Client: The target is a mycothiol-dependent maleylpyruvate isomerase metal-binding domain-containing protein from Alphaproteobacteria.

Target sequence: MSDLDLRRRELRERQGAGARYDAPEAPAEALDLMRRGAANFARILNDLSDAALCETVPRWLSRAHAVAMVGLQARAMCTALAALQRGENASGDIAWSVARSAIDVTASLPPRALRNLFAHSQVHLNVVLRDLRGEDWGIALESGGGPSWTIADIPHRRATTLWQAAADLENGAVLGRDLPFNSPGTGAD

Starting minibinder: MKFKNEEEMLEAMAEFFDEKKEKYPEKWNSDSEEGIEFLAEVWQKMFDELFEDEDSEEIDKLLR

Modelled complex:
């Protein structure tokens, strides 16, 4: 047995059956739409200059506000998912409704920090969703009077956010296609 | 733990993406469905190579 095979066995024993989207309960089509949405958003964000992030677009005071909303939503989803996995309550309204005041504060971050927020928060959300077990997908999120949601609804909601936000960023943009992904030096020395 | 802090993780991600961009610049710059699928595959490959053994708690610790 190879060292790789041993590590895979150890991982399976630690995480249990059904991890890694293996469960039939996992919303495969929504997860694929989310995966493609994240890649598309990342490409457009990477192609935008720091100056372009500061520009106003029809739906946002600046592109930075849209990026802030996208990053904060992933953090909220991760927080809600963690609480639900511990057997605690979480509200669907809070998990993907990001407060305008939080968006405004976060949008004031330097462009490099804003790009890093997206990269880190999307990776974190991907890890949380990857490691859900089959029974987790049906766990309910509380609603303050709106429709009842489950964890299985999160991937589609995230996908919708990512595709709409990518379109918002692209409106009127001059894209800098030669910029490296998450240009660590852009906007910093 | 594979990464000591958030900066190290982000640098590894950037290096991975820069390598793929240099190898396949025409696909990287494409708006087509094929180009989007290529980028989605690059993200998945990066995720598998850098985060296979990392769980949510470990990623969360890097934010701090």
């Amino acid at each position: 047995m190879s060292d790789l095979d041993l590590r895979r066995r150890e991982l399976r024993e630690r995480q249990g059956a059904g991890a890694r989207y293996d469960a039939p309960e996992a919303p495969a089509e929504a997860l694929d739409l989310m995966r493609r949405g994240a890649a598309n958003f990342a490409r457009i964000l990477n192609d935008l200059s720091d100056a372009a992030l500061c520009e106003t677009v029809p739906r946002w005071l600046s592109r930075a506000h849209a990026v802030a909303m996208v990053g904060l939503q992933a953090r909220a989803m991760c927080t809600a998912l963690a609480a639900l996995q511990r057997g605690e309550n979480a509200s669907g309204d809070i998990a993907w409704s990001v407060a305008r005041s939080a968006i405004d504060v976060t949008a004031s971050l330097p462009p490099r920090a804003l790009r890093n927020l997206f990269a880190h928060s999307q990776v974190h959300l991907n890890v949380v969703l990857r490691d859900l077990r089959g029974e987790d997908w049906g766990i309910a999120l509380e609603s303050g009077g709106g429709p009842s949601w489950t964890i299985a609804d999160i991937p589609h909601r995230r996908a919708t956010t990512l595709w709409q936000a990518a379109a918002d960023l692209e409106n009127g943009a001059v894209l800098g296609r030669d910029l490296p992904f998450n240009s660590p030096g852009t906007g910093a020395d | 733990m594979k990464f000591k802090n958030e900066e190290e993780m982000l640098e590894a991600m950037a290096e991975f993406f820069d390598e793929k961009k240099e190898k396949y610049p025409e696909k990287w710059n494409s708006d087509s469905e094929e180009g989007i699928e290529f980028l989605a595959e690059v993200w998945q490959k990066m995720f598998d190579e850098l985060f296979e053994d990392e769980d949510s708690e470990e990623i969360d610790k890097l934010l701090r």

Consultant: All structures and binding effects here are inferred by computation, not observed.

Client: The first step is A40V. Binder Ala40, in helix 3, rests against target Arg36. Does this mature affinity?

Consultant: No, predicted affinity erodes sharply, and the variant has no reliable pose. Valine branches close to the backbone and suits helices less than alanine, so it may fit badly here. We keep the starting design.

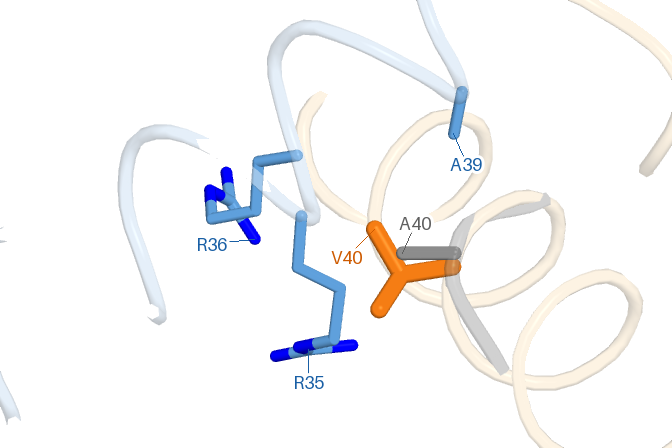
A40V laid onto the earlier pose near target Arg35, Arg36 and Ala39, with old side chains gray, new ones orange and target residues blue. Dashes in these pictures mark polar contacts in a single prediction; the text goes by what most predictions agree on, which may be fewer bonds.

Client: In binder helix 1, Phe17 lies against target Phe181. Does F17R lose or gain affinity?

Consultant: It gains predicted affinity and becomes the best design so far. Arg17 meets target Asn46, and binder Asp31 no longer sits close to the like charge of target Glu170. A flexible chain may fit here more easily than a rigid ring.

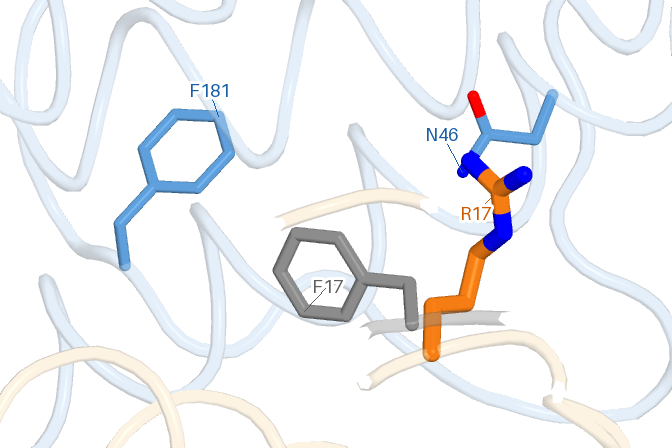
F17R with target Asn46 and Phe181.

Client: Binder loop residue Asp31 grazes target Arg177, and Glu33 in helix 3 forms a salt bridge with target Arg36. Does D31T/E33D make the binder stick better?

Consultant: No, predicted binding is much worse. Thr31 only brushes target Arg43 and Arg177, Asp33 loses the bridge, and binder Ser30 loses hydrogen bonds to target Asn40 and Arg43. The loop's hold may be disturbed, but neither substitution can be blamed alone.

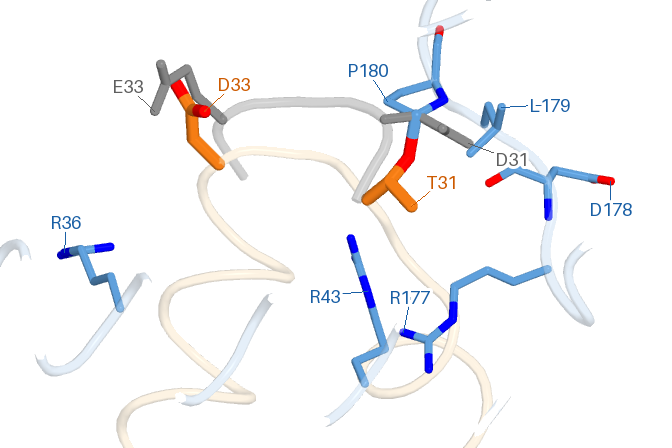
D31T/E33D with target Arg36, Arg43 and Arg177.

Client: Is E15K/D18N/F47M affinity-maturing? Binder Glu15 and Asp18 in helix 1 have no lasting contacts, while Phe47 in helix 3 touches target Asn126, Val127 and Arg130.

Consultant: Yes, predicted affinity matures, and all three carry forward. Met47 settles against target Val123 and Asn126, while Lys15 and Asn18 make no lasting contact in this model. Binder Asn29 and Asp31 also engage target Arg177, the latter through a salt bridge. Pliable methionine may suit its patch, though the credit belongs to the set.

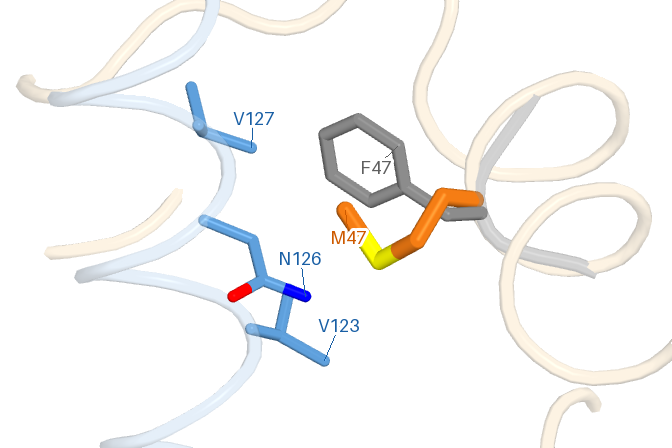
F47M, with the old binder laid onto the new pose, near target Val123, Asn126 and Val127.

Client: Binder Glu37 in helix 3 has a salt bridge to target Arg36, which Ala40 also touches. Is E37L/A40Y a loss or a gain?

Consultant: A predicted loss. Leu37 hardly reaches Arg36, and Tyr40 lies against target Arg35 and Arg36. Either the missing charge pair or the added bulk could be responsible.

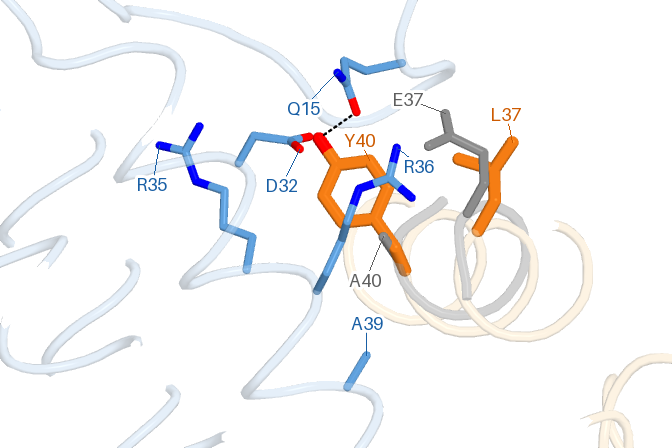
E37L/A40Y with target Asp32, Arg35 and Arg36.

Client: Binder Glu49 in helix 3 has no persistent partner on the target. Does E49K improve binding?

Consultant: No, predicted binding worsens. Lys49 finds no partner either, and although binder Met13 gains contact with target Ala119, the contacts don't explain the decline. Positive charge may be unwelcome near this arginine-rich surface.

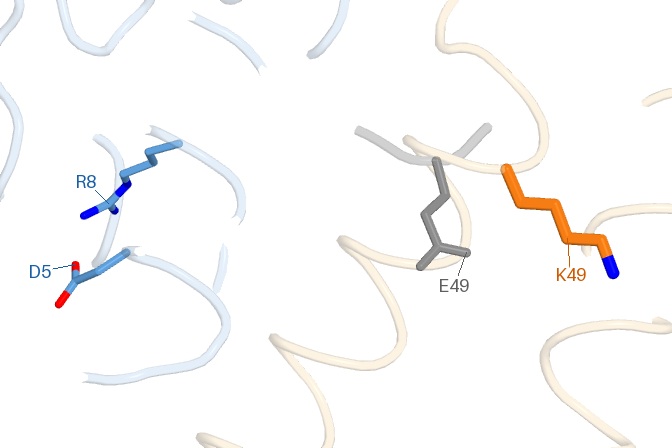
E49K with target Asp5 and Arg8.

Client: Binder Glu33 now just skims target Arg36. Would E33W mature affinity?

Consultant: No, it erodes predicted affinity. Trp33 reaches target Arg36 and Phe181, but the binder shifts position. Accommodating the large ring may cost more elsewhere than it earns locally.

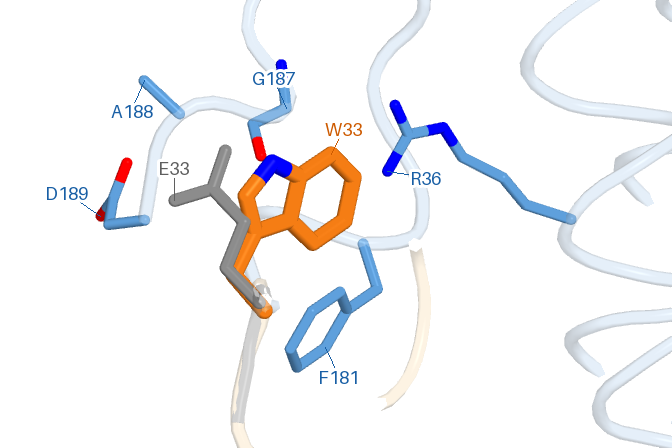
E33W, with the old binder laid onto the new pose, near target Arg36 and Phe181.

Client: Binder Asn29 in helix 2 touches target Arg177, Leu39 in helix 3 touches target Arg43, and Glu49 is free. Does N29E/L39I/E49R gain or lose affinity?

Consultant: It loses predicted affinity. Glu29 still meets Arg177, Ile39 adds target Ala39 to its Arg43 contact, and Arg49 stays unpaired. Charge reversal at 49 is again a suspect, though this step doesn't isolate it.

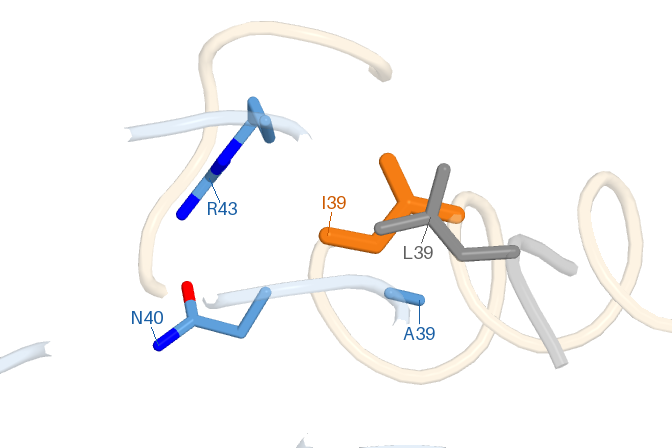
L39I with target Ala39, Asn40 and Arg43.

Client: Binder Asp48 in helix 3 lightly brushes target Arg8 and Arg12. Does D48Y help it stick?

Consultant: No, predicted binding stays roughly where it was, so Asp48 remains. Tyr48 leans on target Arg7, perhaps exchanging a weak charge attraction for packing of similar value.

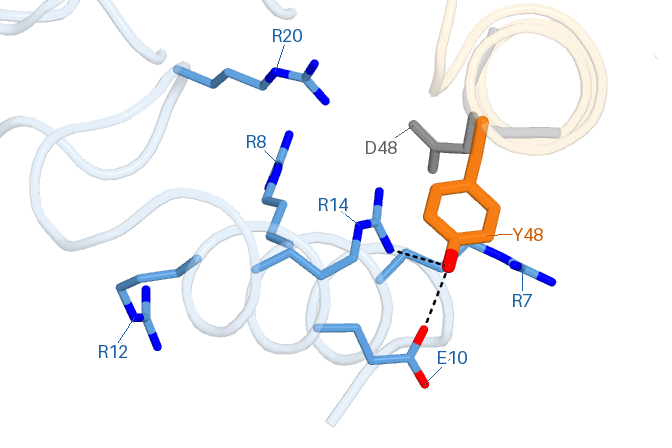
D48Y with target Arg7, Arg8 and Arg12.

Client: In the loop before binder helix 4, Glu54 makes a backbone hydrogen bond to target Arg130, and Asp55 grazes target Val127 and Asp131. Is E54M/D55T affinity-maturing?

Consultant: Yes, predicted affinity matures, making this the best design so far. Met54 keeps the backbone bond, and Thr55 brushes only Val127. Binder Ile59 gains packing on Val127, while Glu37 loses its bridge to target Arg36. Removing acids near target Asp131 may ease repulsion, but the two substitutions can't be separated.

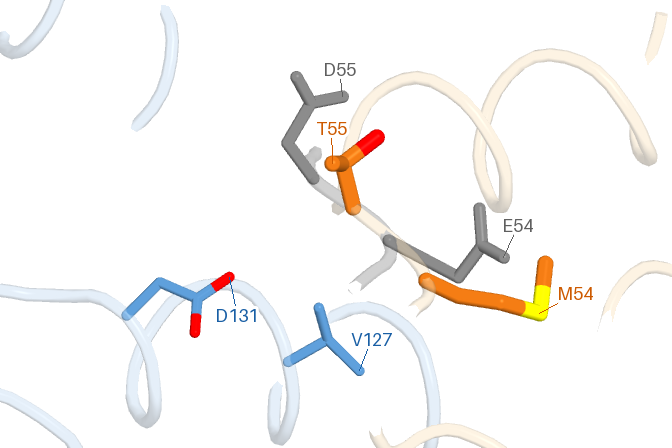
E54M/D55T with target Val127 and Asp131.

Client: Binder Asp60 in helix 4 rests on target His124. Does D60E lose or gain affinity?

Consultant: Neither, by prediction, so Asp60 stays. Glu60 keeps the same charge and partner, and its extra length apparently adds little.

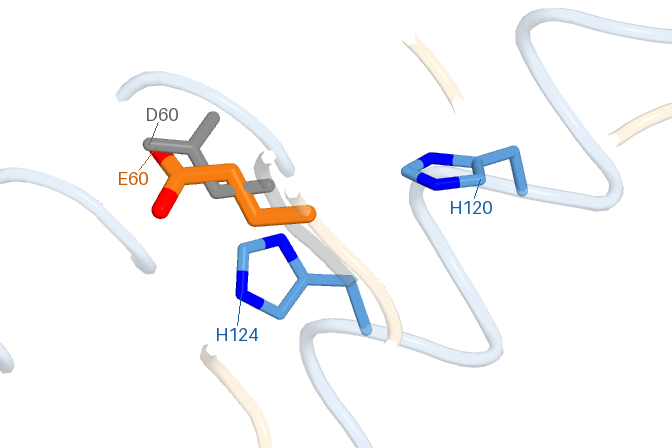
D60E with target His120 and His124.

Client: Binder Ala40 now touches both target Arg35 and Arg36. Does A40V improve binding in this background?

Consultant: No, predicted binding is far worse. Val40 keeps both partners and binder Glu37 regains its bridge. However, binder Trp28 loses its backbone hydrogen bond to target Arg43, and binder Ile36 leaves target Trp163. The branched side chain may unsettle helix 3, with effects well beyond its own site.

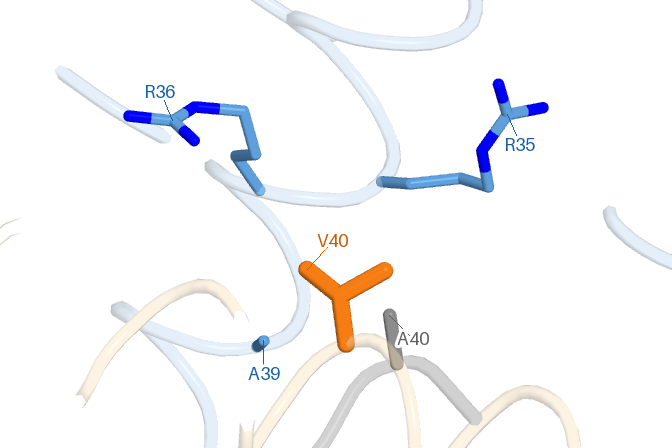
A40V with target Arg35, Arg36 and Ala39.

Client: Binder Glu33 still has only a glancing contact with target Arg36. Would E33S mature affinity?

Consultant: No, predicted affinity stays flat, and we keep Glu33. Ser33 brushes the same arginine, and binder Asn29 adds a backbone hydrogen bond to target Arg177. This position seems to need no charge here, and to accept a small residue better than tryptophan.

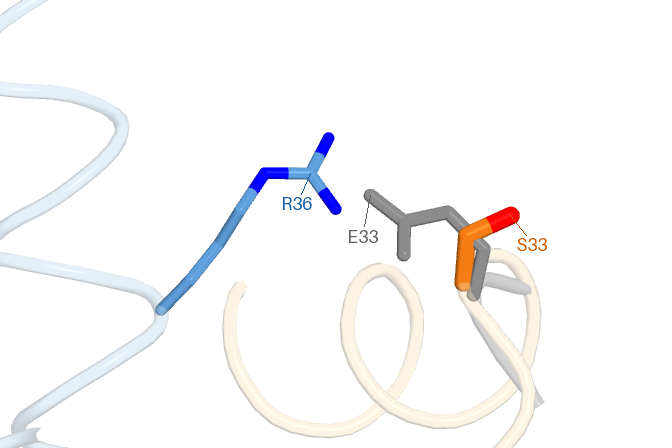
E33S with target Arg36.

Client: Binder Arg17 currently lies against target Phe181. Is R17L a gain or a loss?

Consultant: Neither is predicted, and Arg17 stays. Leu17 also meets Phe181. Binder Trp43 gains target Phe118, while binder Trp28 and Ser30 lose backbone bonds to target Arg43, and binder Ile36 leaves target Asn40. Arginine's earlier advantage over phenylalanine therefore probably reflects shape more than charge.

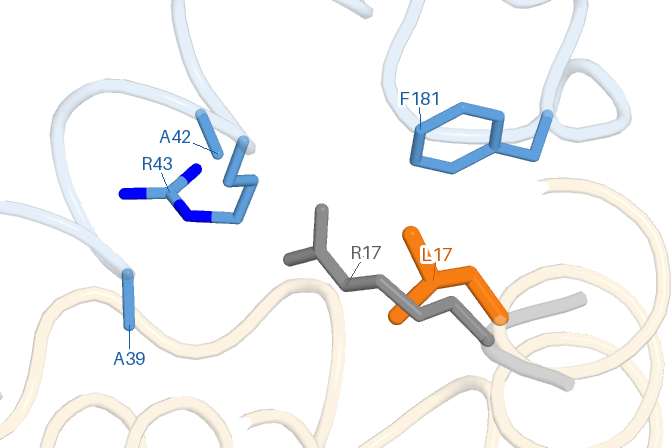
R17L with target Ala42, Arg43 and Phe181.

Client: Binder Lys21 in helix 1 forms a salt bridge with target Asp47 and hydrogen bonds to the backbone of target Arg177 and Leu179. Ala40 touches target Arg35 and Arg36, and Phe51 in helix 3 rests on target Val123, with a backbone bond to target Arg130. Does K21A/A40D/F51A stick better?

Consultant: No, predicted binding falls steeply. Ala21 loses all those contacts, Ala51 merely grazes Arg130, and binder Met47 leaves target Asn126. Asp40 pairs with Arg35 but sits near the like charge of target Asp32. New contacts from binder Leu10 and Ser56 to target His120 and His124 evidently don't compensate. Any of the three substitutions could contribute.

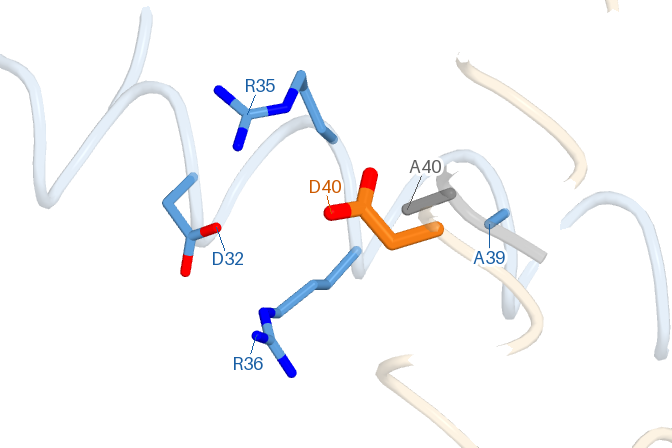
A40D with target Asp32, Arg35 and Arg36.

Client: Binder Glu6 in helix 1 touches target His120. Is E6S affinity-maturing?

Consultant: No, predicted affinity is about level, so Glu6 remains. Ser6 just reaches target Asn116. Binder Trp43 gains target Ala38 while binder Ile59 loses target Val127, changes that may offset each other.

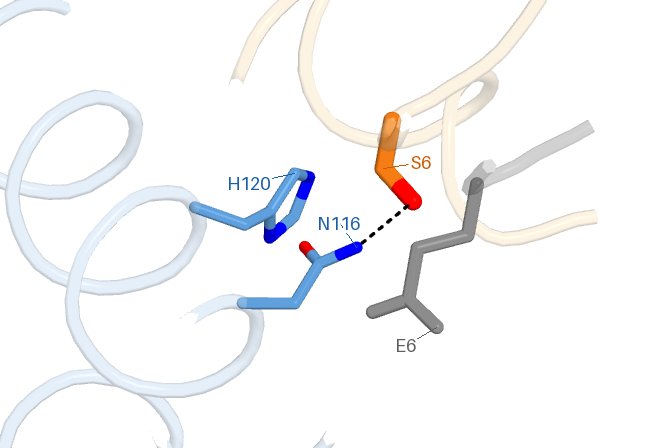
E6S with target Asn116 and His120.

Client: With that same Glu6 against target His120, does E6A lose or gain affinity?

Consultant: Neither, in the predictions, and it isn't adopted. Ala6 makes no lasting contact. Together with the serine result, this suggests Glu6 contributes little.

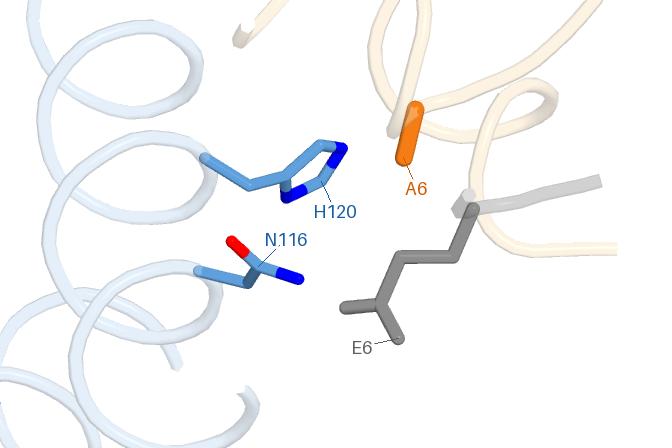
E6A with target Asn116 and His120.

Client: Binder Glu6 touches target His120, Arg17 touches target Phe181, and Lys21 holds target Asp47 and the Arg177 and Leu179 backbone. Does E6D/R17I/K21L improve binding?

Consultant: No, predicted binding gets worse. Asp6 and Ile17 keep their partners, while Leu21 trades its polar bonds for packing on Phe181. Binder Glu37 regains its bridge, but binder Asn29, Asp31 and Trp43 lose target Arg177, Arg43 and Gln122, respectively. Since positions 6 and 17 tolerate other substitutions, losing Lys21 is the likeliest cause, though it is never changed alone.

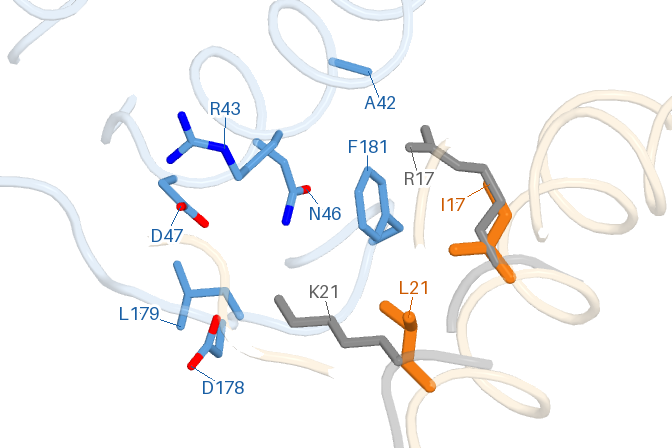
R17I/K21L with target Asp47, Leu179 and Phe181.

Client: Which design is best overall?

Consultant: The one carrying E15K/F17R/D18N/F47M/E54M/D55T. It is predicted to bind far better than the start, with a confidently modelled interface.

Final sequence: MKFKNEEEMLEAMAKFRNEKKEKYPEKWNSDSEEGIEFLAEVWQKMMDELFEDMTSEEIDKLLR

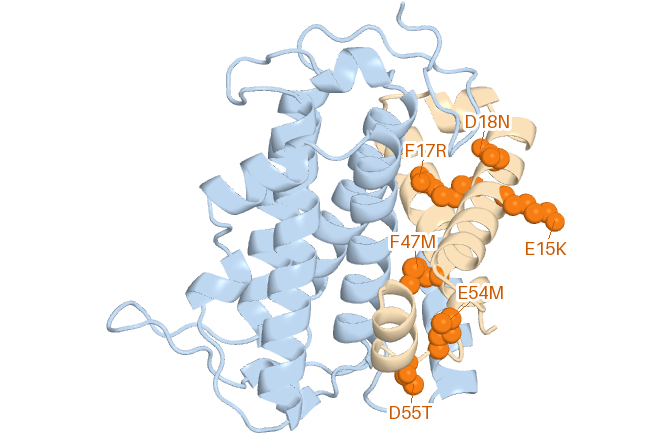
The whole final complex, with the target pale blue, the binder pale orange and side chains that differ from the start as orange spheres.

Client: What does this target want from a binder?

Consultant: The predictions favor hydrophobic side chains along its helices. Binder Met9, Ile59 and Leu63 surround target His120, while Met13, Met47 and Phe51 cover target Val123. Binder Ile36, Leu39 and Trp43 rest on the stretch from target Arg36 to Arg43. Most of these are never varied alone, so their importance is inferred from contacts.

At binder position 21, the predictions favor lysine, whose charged tip reaches target Asp47 and the nearby loop backbone. At 17, arginine or leucine serves against target Phe181, and Asn18 also meets that loop in the final model. Binder residues 28 to 31 appear best left to hold target Arg43 and Arg177. Uncharged residues at 54 and 55 are favored as a pair, while positions 6, 48 and 60 tolerate the single substitutions tried.

Above all, the predictions favor alanine at binder position 40, where every variant with a replacement fares worse. They argue against valine there, tryptophan at 33 and positive charge at 49.